The target is a urease-associated protein, or possibly one domain of it. The site centres on a short helical stretch, with charged and polar loops around it. The binder is a 121-residue nanobody, numbered sequentially along its chain rather than by an antibody scheme.

Target sequence: MLELRPSCEGCGKSLPPNASDAMICTYECTFCEVCAFTRLRNVCPNCGGNFQHRPIRTRAQLEKHPAGATSHPVSIDEASHARFFERYRDTPPGER

Starting nanobody: QVQLQESGGGLVQAGGSLRLSCAASGTGYRYIYTGWYRQAPGKEREFVAAIFERGNIHYADSVKGRFTISRDNAKNTVYLQMNSLKPEDTAVYYCAVLAMDYRTGITRLYWGQGTQVTVSS

Here is the predicted structure of the unmutated complex.
């Protein structure tokens, strides 16, 4: 089940389950759209994949399956991002 | 290629206003965001404001309440209205667009040439 992480892993901005600006990669690393696009430029620092808008869980489903409470570090591995960015910046996401 | 045309810079007294414009051209791109950055002499380029494709707007703390970013989708143009200007706002202002090629999904950042804003006391 998709983990709804509570905050941006790049800047710490709150990203509640209904946030319209939460972005995820296939590893479910979670960033606000500012970090995902202005800092990371659509290359995840942990896997190199692209970002998509996080799907919104309905209120009724949140009652059954609440958002994750696990804290994730507010930290971008800049060296890892630089390596993935250099490798993939000119590669279509489907070919990465 | 995306090309950016900035305009609206100039000299103004403290407390005055200027409006910057950034017109983007290029077909086959999805414009993820358009932003304004500025660079004062001897300083690193810093974020000022951005408007995202879905309409979300973000400002640097130093300009909140004084600057307003807006977009005219018909003209593919983004504006930065700068009010209550201070001498510390003096910088070269750059427009930047993050654009995704529809065909390939490749995302690239494009920069304008910059426009000088000078705020005299």
């Amino acid at each position: 089940m998709l983990e709804l992480r509570p905050s941006c892993e790049g800047c710490g901005k709150s990203l509640p389950p209904n946030a319209s600006d939460a972005m995820i990669c296939t590893y479910e690393c979670t960033f606000c759209e500012v970090c995902a696009f202005t800092r990371l430029r659509n290359v995840c620092p942990n896997c190199g994949g692209n970002f998509q808008h996080r799907p919104i869980r309905t209120r009724a489903q949140l009652e059954k399956h609440p958002a994750g409470a696990t804290s994730h570090p507010v930290s971008i591995d800049e060296a890892s991002h630089a390596r993935f960015f250099e490798r993939y910046r000119d590669t279509p996401p489907g070919e990465r | 290629q995306v090309q950016l045309q900035e305009s609206g810079g100039g000299l103004v007294q403290a407390g005055g206003s200027l409006r910057l414009s950034c017109a983007a051209s290029g077909t086959g791109y999805r414009y993820i965001y358009t932003g304004w950055y500025r660079q004062a002499p001897g300083k690193e380029r810093e974020f000022v404001a951005a408007i995202f494709e879905r309409g979300n707007i973000h400002y640097a703390d130093s300009v909140k309440g004084r600057f307003t970013i807006s977009r005219d989708n018909a003209k593919n143009t983004v504006y930065l209205q700068m009010n209550s200007l201070k001498p510390e706002d003096t910088a070269v202002y750059y427009c930047a667009v993050l654009a995704m090629d529809y065909r390939t999904g490749i995302t690239r950042l494009y920069w304008g040439q910059g426009t000088q804003v000078t705020v005299s006391s």

All structures and binding effects here are computed, not measured, and may be mistaken. Each candidate is compared with the working design, the best so far. Mutated residues always belong to the nanobody, and the residues they touch belong to the target.

## Lysine in CDR3

Ile32 in CDR1 and Leu98 in CDR3 both rest on the target's Phe37, while Thr104 grazes Pro92 and Pro93. Should we expect Ile32→Leu, Leu98→Lys and Thr104→Asn to keep, gain or lose binding? A large loss is predicted, with no reliable pose. A charge beside the Phe37 ring may be costly, though the three mutations cannot be separated.

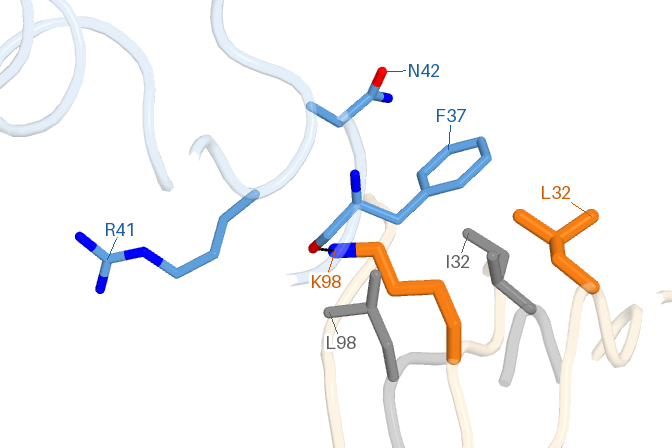
Leu98→Lys and Ile32→Leu near Phe37, Arg41 and Asn42, with old side chains gray, new ones orange and target residues blue. Throughout, dashed lines are the polar contacts of just the one model drawn; the text goes by what most predictions agree on, which may be fewer bonds.

## Around Phe37

Tyr33 in CDR1 covers Phe37 and Thr38, joining Ile32 and Leu98. Will the target be held less tightly after Ile32→Leu, Tyr33→Arg and Leu98→Val? Yes, far less tightly, the prediction says. No dependable complex emerges, perhaps because all three contacts with Phe37 change at once.

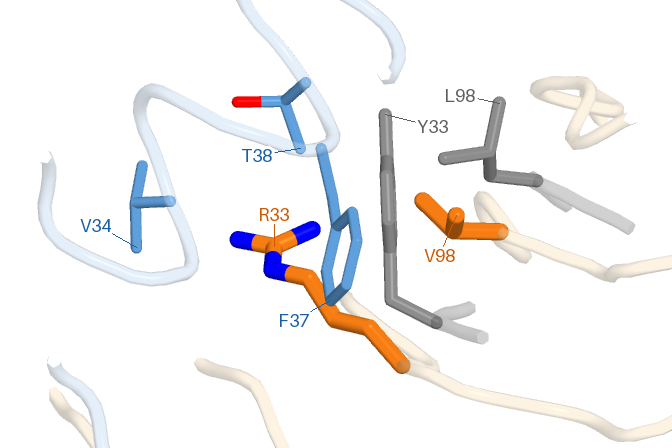
Tyr33→Arg and Leu98→Val beside Val34, Phe37 and Thr38.

## Exchanging positive charges

Arg108 in CDR3 forms a salt bridge with Asp90. Would Arg108→Lys disrupt binding? No, predicted binding looks undisturbed. Lysine keeps the bridge, so either positive group seems to serve, and the nanobody's Arg54 gains a hydrogen bond to the Ser20 backbone. The working design retains arginine.

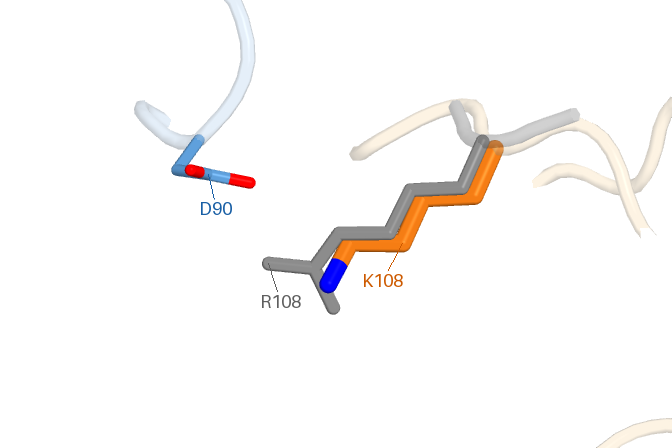
Arg108→Lys beside Asp90.

## Aliphatic side chains in CDR1

Ile32 and Tyr33 meet Phe37, and Gly105 in CDR3 brushes Pro93. Is binding gained or reduced with Ile32→Leu, Tyr33→Ile and Gly105→Ser? Reduced, by prediction, and the pose is uncertain. Isoleucine may be a poor substitute for tyrosine's broad ring, but the other mutations could contribute.

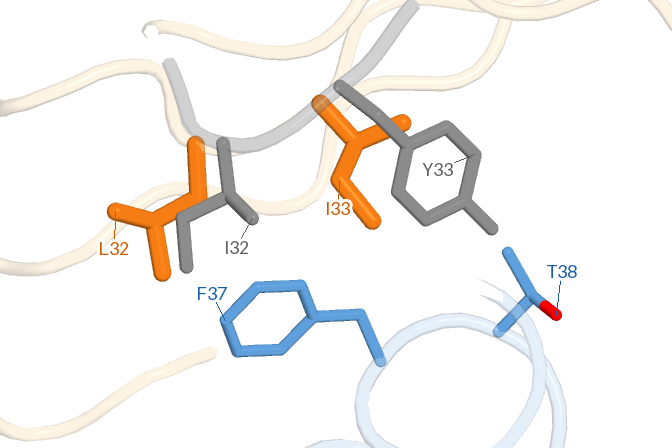
Tyr33→Ile and Ile32→Leu beside Phe37 and Thr38.

## Facing Arg41

Leu109 in CDR3 lies against Arg41. What does Leu109→Asp do to binding? It strengthens predicted binding. Aspartate forms a salt bridge with Arg41, probably suiting that charge better than a hydrocarbon does. The nanobody's Leu98 now also packs against Arg41, and its Asn56 hydrogen-bonds to Ser20. This becomes the working design.

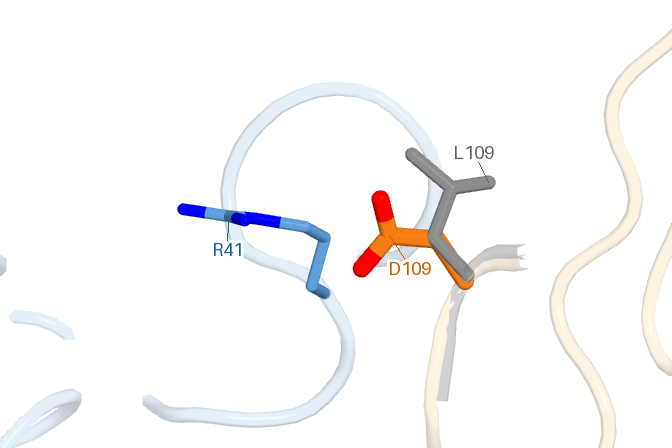
Leu109→Asp beside Arg41.

## One carbon fewer

Ile106 in CDR3 sits on Asp90, Thr91 and Pro92. Is Ile106→Val expected to keep, gain or lose binding? It is likely to keep it. Valine reaches the same three residues, so the extra carbon appears dispensable. Isoleucine stays in the working design.

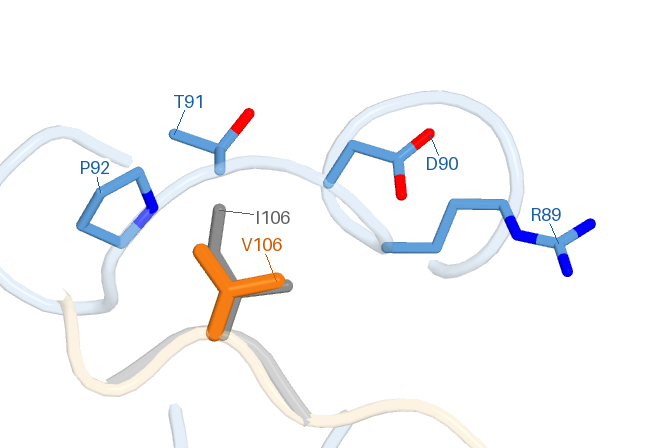
Ile106→Val beside the loop from Arg89 to Pro92.

## Along CDR3

Ile106 contacts the Asp90 loop, Thr107 touches Asn42, and Asp109 pairs with Arg41. Will the target be bound less tightly after Ile106→His, Thr107→Asn and Asp109→Glu? Yes, much less tightly in the prediction, which finds no trustworthy pose. Glutamate preserves the charge, so altered length and shape may matter, but no single cause can be identified.

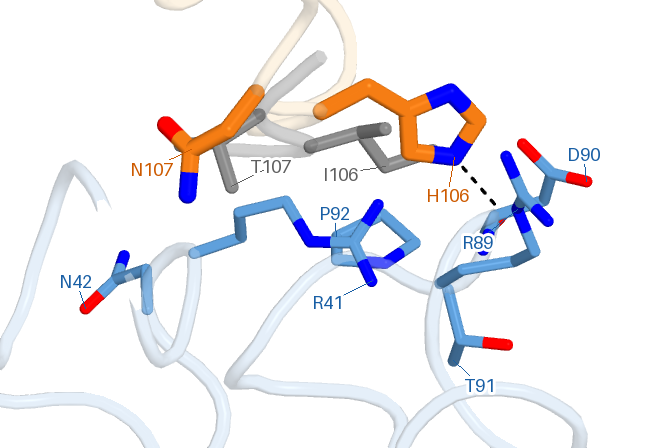
Ile106→His and Thr107→Asn near Arg41, Asn42 and Arg89 to Pro92.

## Lysine in CDR2

Phe52 in CDR2 spreads across Glu33, Val34 and Phe37. Would Phe52→Lys disrupt binding? Yes, severe disruption is predicted, with no settled pose. Although lysine could in principle pair with Glu33, this patch probably needs a flat, nonpolar face.

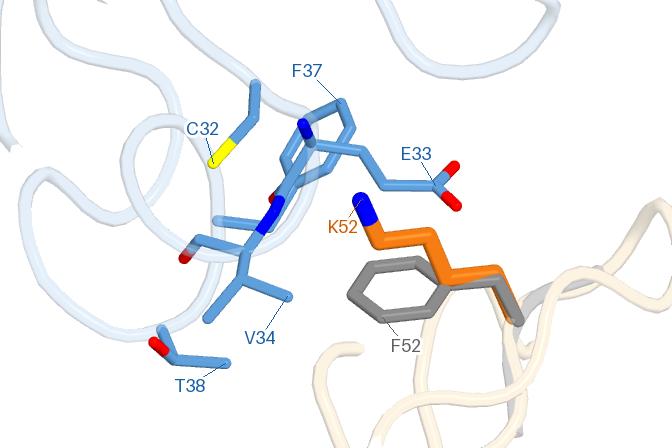
Phe52→Lys, laid onto the working design's pose, near Glu33, Val34, Phe37 and Thr38.

## Leucine, alanine and proline

Phe52 covers the helix, Leu98 touches Phe37 and Arg41, and Arg108 pairs with Asp90. Is binding gained or reduced with Phe52→Leu, Leu98→Ala and Arg108→Pro? It is predicted to be greatly reduced, and no convincing complex forms. Together these mutations shrink the hydrophobic surface and remove a charge partner, either of which might account for it.

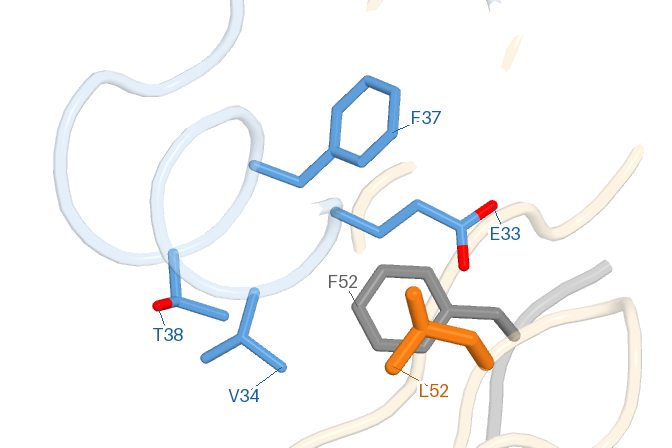
Phe52→Leu beside Glu33, Val34, Phe37 and Thr38.

## Relocating an arginine

Asn56 in CDR2 hydrogen-bonds to Ser20 and Glu33, Gly105 skims Pro93, and Arg108 bridges to Asp90. What do Asn56→Arg, Gly105→Tyr and Arg108→Asn do to binding? They sharply weaken it in the model.

Arg56 forms a salt bridge with Asp21 but approaches the like-charged Lys13. Tyr105 packs on Pro93 and bonds through its backbone to Asn42, while Asn108 bonds to Arg41. The new contacts apparently fail to offset the repulsion and the lost bonds to Glu33 and Asp90.

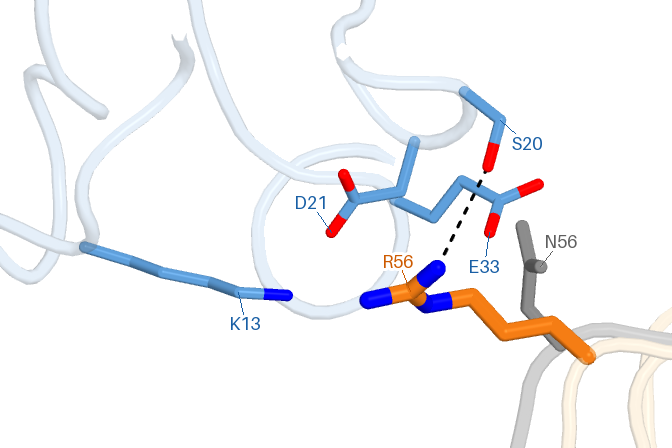
Asn56→Arg among Lys13, Ser20, Asp21 and Glu33.

## Proline in CDR1

Ile32 touches Phe37, Ile106 the Asp90 loop, and Asp109 Arg41. Should Ile32→Pro, Ile106→Val and Asp109→Leu keep, gain or lose binding? We expect a large loss, and the placement is unreliable. Valine was neutral alone, so suspicion falls on the abandoned salt bridge and on proline's constraint of the backbone.

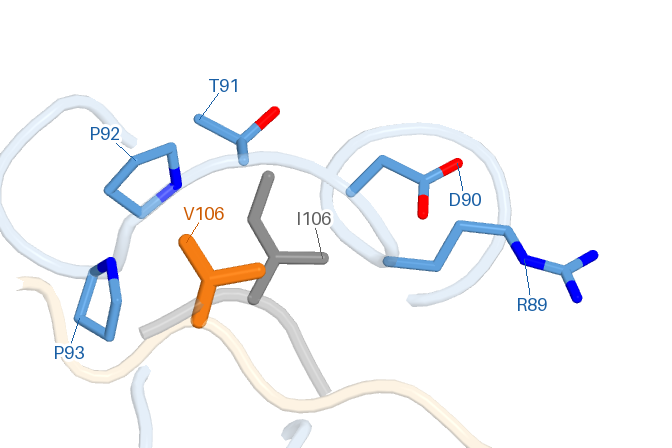
Ile106→Val near the target's Arg89 to Pro93.

## Three polar positions

Asn56 bonds to Ser20 and Glu33, Thr107 meets Asn42, and Arg108 pairs with Asp90. Will the target be held less tightly after Asn56→Thr, Thr107→Phe and Arg108→Thr? Yes, far less tightly by prediction, with no credible pose. The threonines may be too short to reach the old partners, and phenylalanine may crowd Asn42.

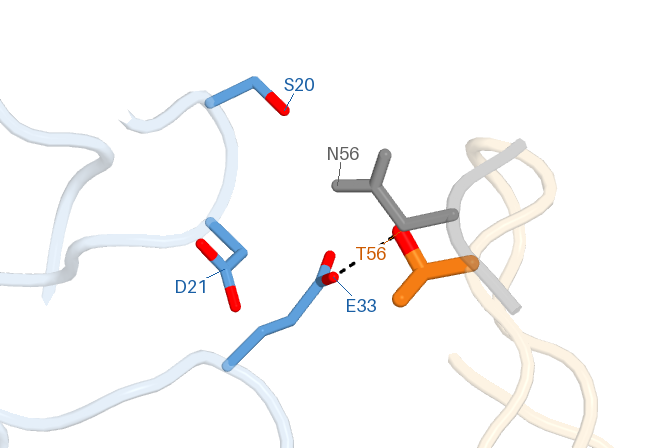
Asn56→Thr near Ser20, Asp21 and Glu33.

## Two tyrosines and a glutamate

Phe52 lies on the helix, while Arg108 and Asp109 pair with Asp90 and Arg41. Would Phe52→Tyr, Arg108→Tyr and Asp109→Glu disrupt binding? Yes, heavily, according to the model, which cannot place the nanobody with confidence. Both salt bridges are put at risk, so we cannot blame the added hydroxyl at 52 alone.

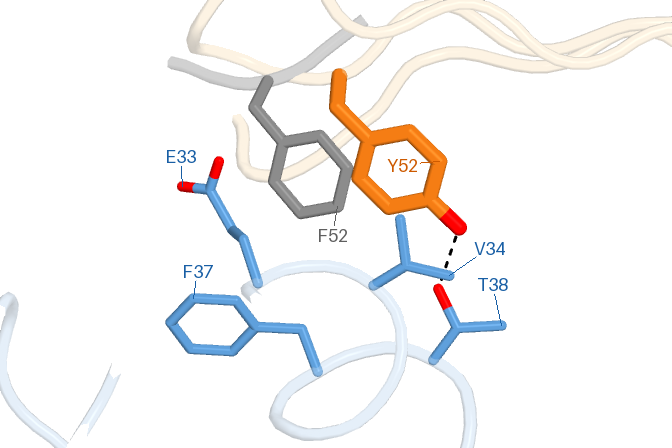
Phe52→Tyr near Glu33, Val34, Phe37 and Thr38.

## Serine on the helix

Phe52, again, packs against Glu33, Val34 and Phe37. Is binding gained or reduced with Phe52→Ser? Reduced, and by a wide predicted margin. Serine hydrogen-bonds to Glu33 but gives up the ring's packing, and the nanobody's Arg54 loses its bond to His53. As with lysine, a polar group seems unable to replace that nonpolar cover.

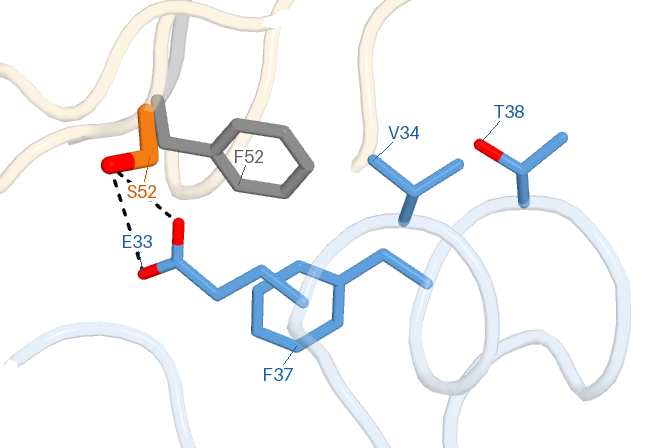
Phe52→Ser beside Glu33, Val34, Phe37 and Thr38.

## Tryptophan in CDR1

Ile32 touches Phe37, Tyr33 touches Phe37 and Thr38, and Thr107 rests on Asn42. What do Ile32→Leu, Tyr33→Trp and Thr107→Ala do to binding? They greatly weaken predicted binding. Leu32 and Trp33 keep the same partners, but Ala107 hardly reaches Asn42, and CDR2 loses hydrogen bonds to His53 and Ser20. The bulkier ring may shift the nanobody, though that is unproven.

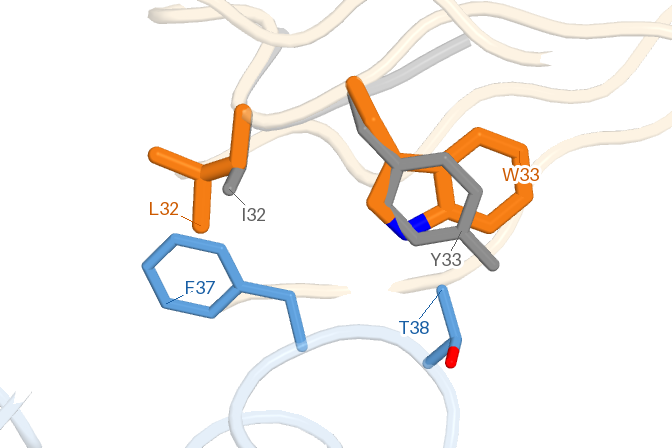
Tyr33→Trp and Ile32→Leu beside Phe37 and Thr38.

## Rings at 32 and 108

Ile32 contacts Phe37, Ile106 lies along Asp90 to Pro92, and Arg108 bridges to Asp90. Are Ile32→Tyr, Ile106→Val and Arg108→His expected to keep, gain or lose binding? They are likely to gain binding, and all three enter the working design.

Tyr32 packs on Phe37, Val106 touches just Asp90, and His108 hydrogen-bonds to Asp90 and the Arg89 backbone. CDR2 loses some hydrogen bonds, but its Phe52 reaches Thr38. Since valine was neutral alone, aromatic packing or histidine's paired bonds are plausible explanations.

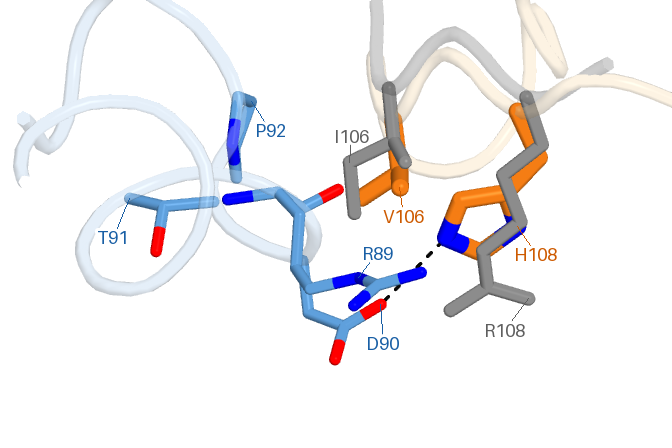
Ile106→Val and Arg108→His beside Arg89, Asp90, Thr91 and Pro92.

## Branched side chains

Tyr32 now meets Phe37, Asn56 bonds to Ser20 and Glu33, and Val106 touches Asp90. Will the target be bound less tightly after Tyr32→Ile, Asn56→Thr and Val106→Leu? Yes, much less tightly, we predict, and no firm pose is found. Losing the ring or asparagine's hydrogen bonds could be responsible, as could leucine's different shape.

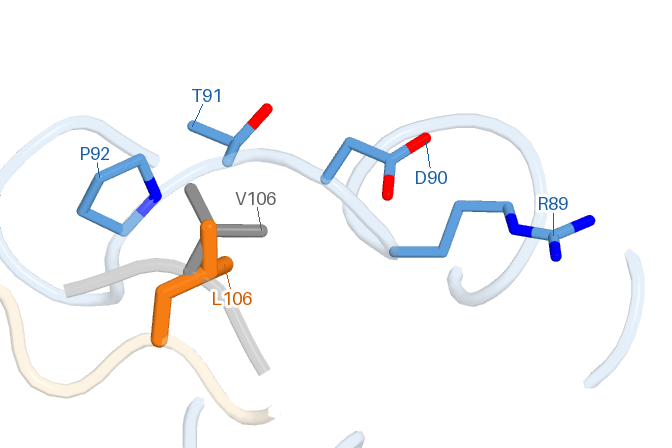
Val106→Leu near Arg89, Asp90, Thr91 and Pro92.

## The aromatic cluster

Tyr32, Tyr33 and Phe52 surround Phe37, with Phe52 also touching Glu33, Val34 and Thr38. Would Tyr32→Glu, Tyr33→Phe and Phe52→Ile disrupt binding? Yes, the computed loss is large. Glu32 still touches Phe37 and Phe33 keeps tyrosine's partners, but Ile52 misses Val34 and Thr38. Thinner cover of the helix and an acid beside Phe37 probably both hurt.

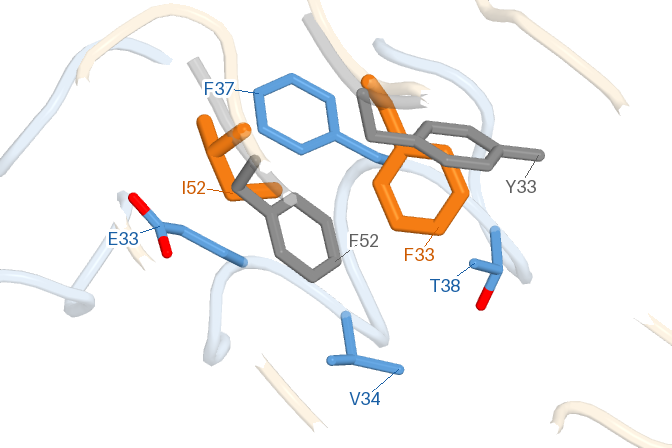
Phe52→Ile and Tyr33→Phe near the target's Glu33, Val34, Phe37 and Thr38.

## Beside His53

Arg54 in CDR2 leans on His53. In CDR3, Tyr102 has no lasting contact, and Thr107 now only grazes Asn42 and Arg89. Is binding gained or reduced with Arg54→Trp, Tyr102→Arg and Thr107→Ser? Gained, the prediction says, and all three are carried forward.

Trp54 packs against Glu33, Phe37 and His53 and hydrogen-bonds to Glu33 and His53. The nanobody's framework Phe47 also reaches Val34. Arg102 and Ser107 make little or no contact, so tryptophan is the likeliest contributor, although it is never tested alone.

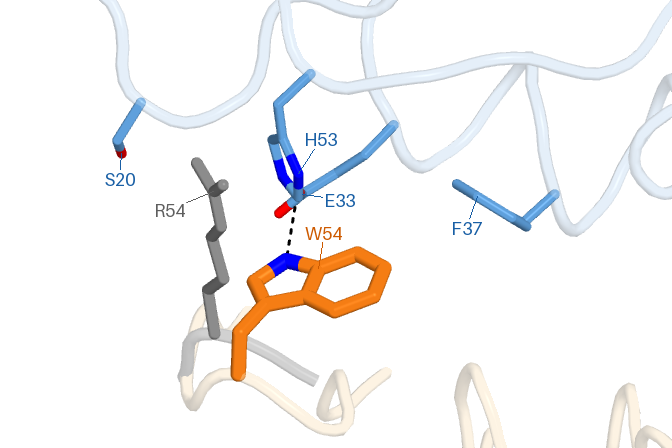
Arg54→Trp among Ser20, Glu33, Phe37 and His53.

## What the target wants

This last candidate is the best overall, with a confidently modelled interface and predicted binding far better than at the start. It carries Ile32→Tyr, Arg54→Trp, Tyr102→Arg, Ile106→Val, Thr107→Ser, Arg108→His and Leu109→Asp.

Final nanobody: QVQLQESGGGLVQAGGSLRLSCAASGTGYRYYYTGWYRQAPGKEREFVAAIFEWGNIHYADSVKGRFTISRDNAKNTVYLQMNSLKPEDTAVYYCAVLAMDRRTGVSHDYWGQGTQVTVSS

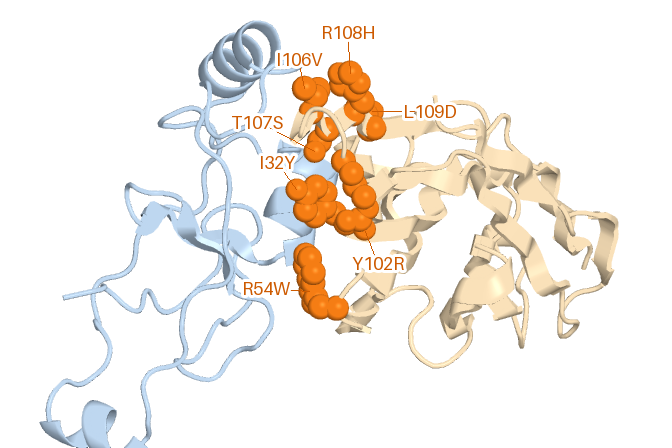
The final complex, with the target pale blue, the nanobody pale orange and side chains that differ from the start as orange spheres.

The predictions favor enclosing the target's Phe37 with aromatic and hydrophobic side chains: the nanobody's Tyr32, Tyr33, Phe52, Trp54 and Leu98. Phe52 has the clearest support, since both single replacements fare very poorly.

Around that core, they favor matched polar partners. Aspartate at 109 faces the target's Arg41, and histidine, arginine or lysine at 108 faces its Asp90. The nanobody's Asn56 and His58 hydrogen-bond to Glu33, and valine or isoleucine at 106 lies along the loop from Asp90 to Pro92.

They disfavor small or charged residues at 52. More tentatively, because the evidence comes from combined mutations, they disfavor other charges beside Phe37, arginine near Lys13, threonine at 56 and glutamate at 109.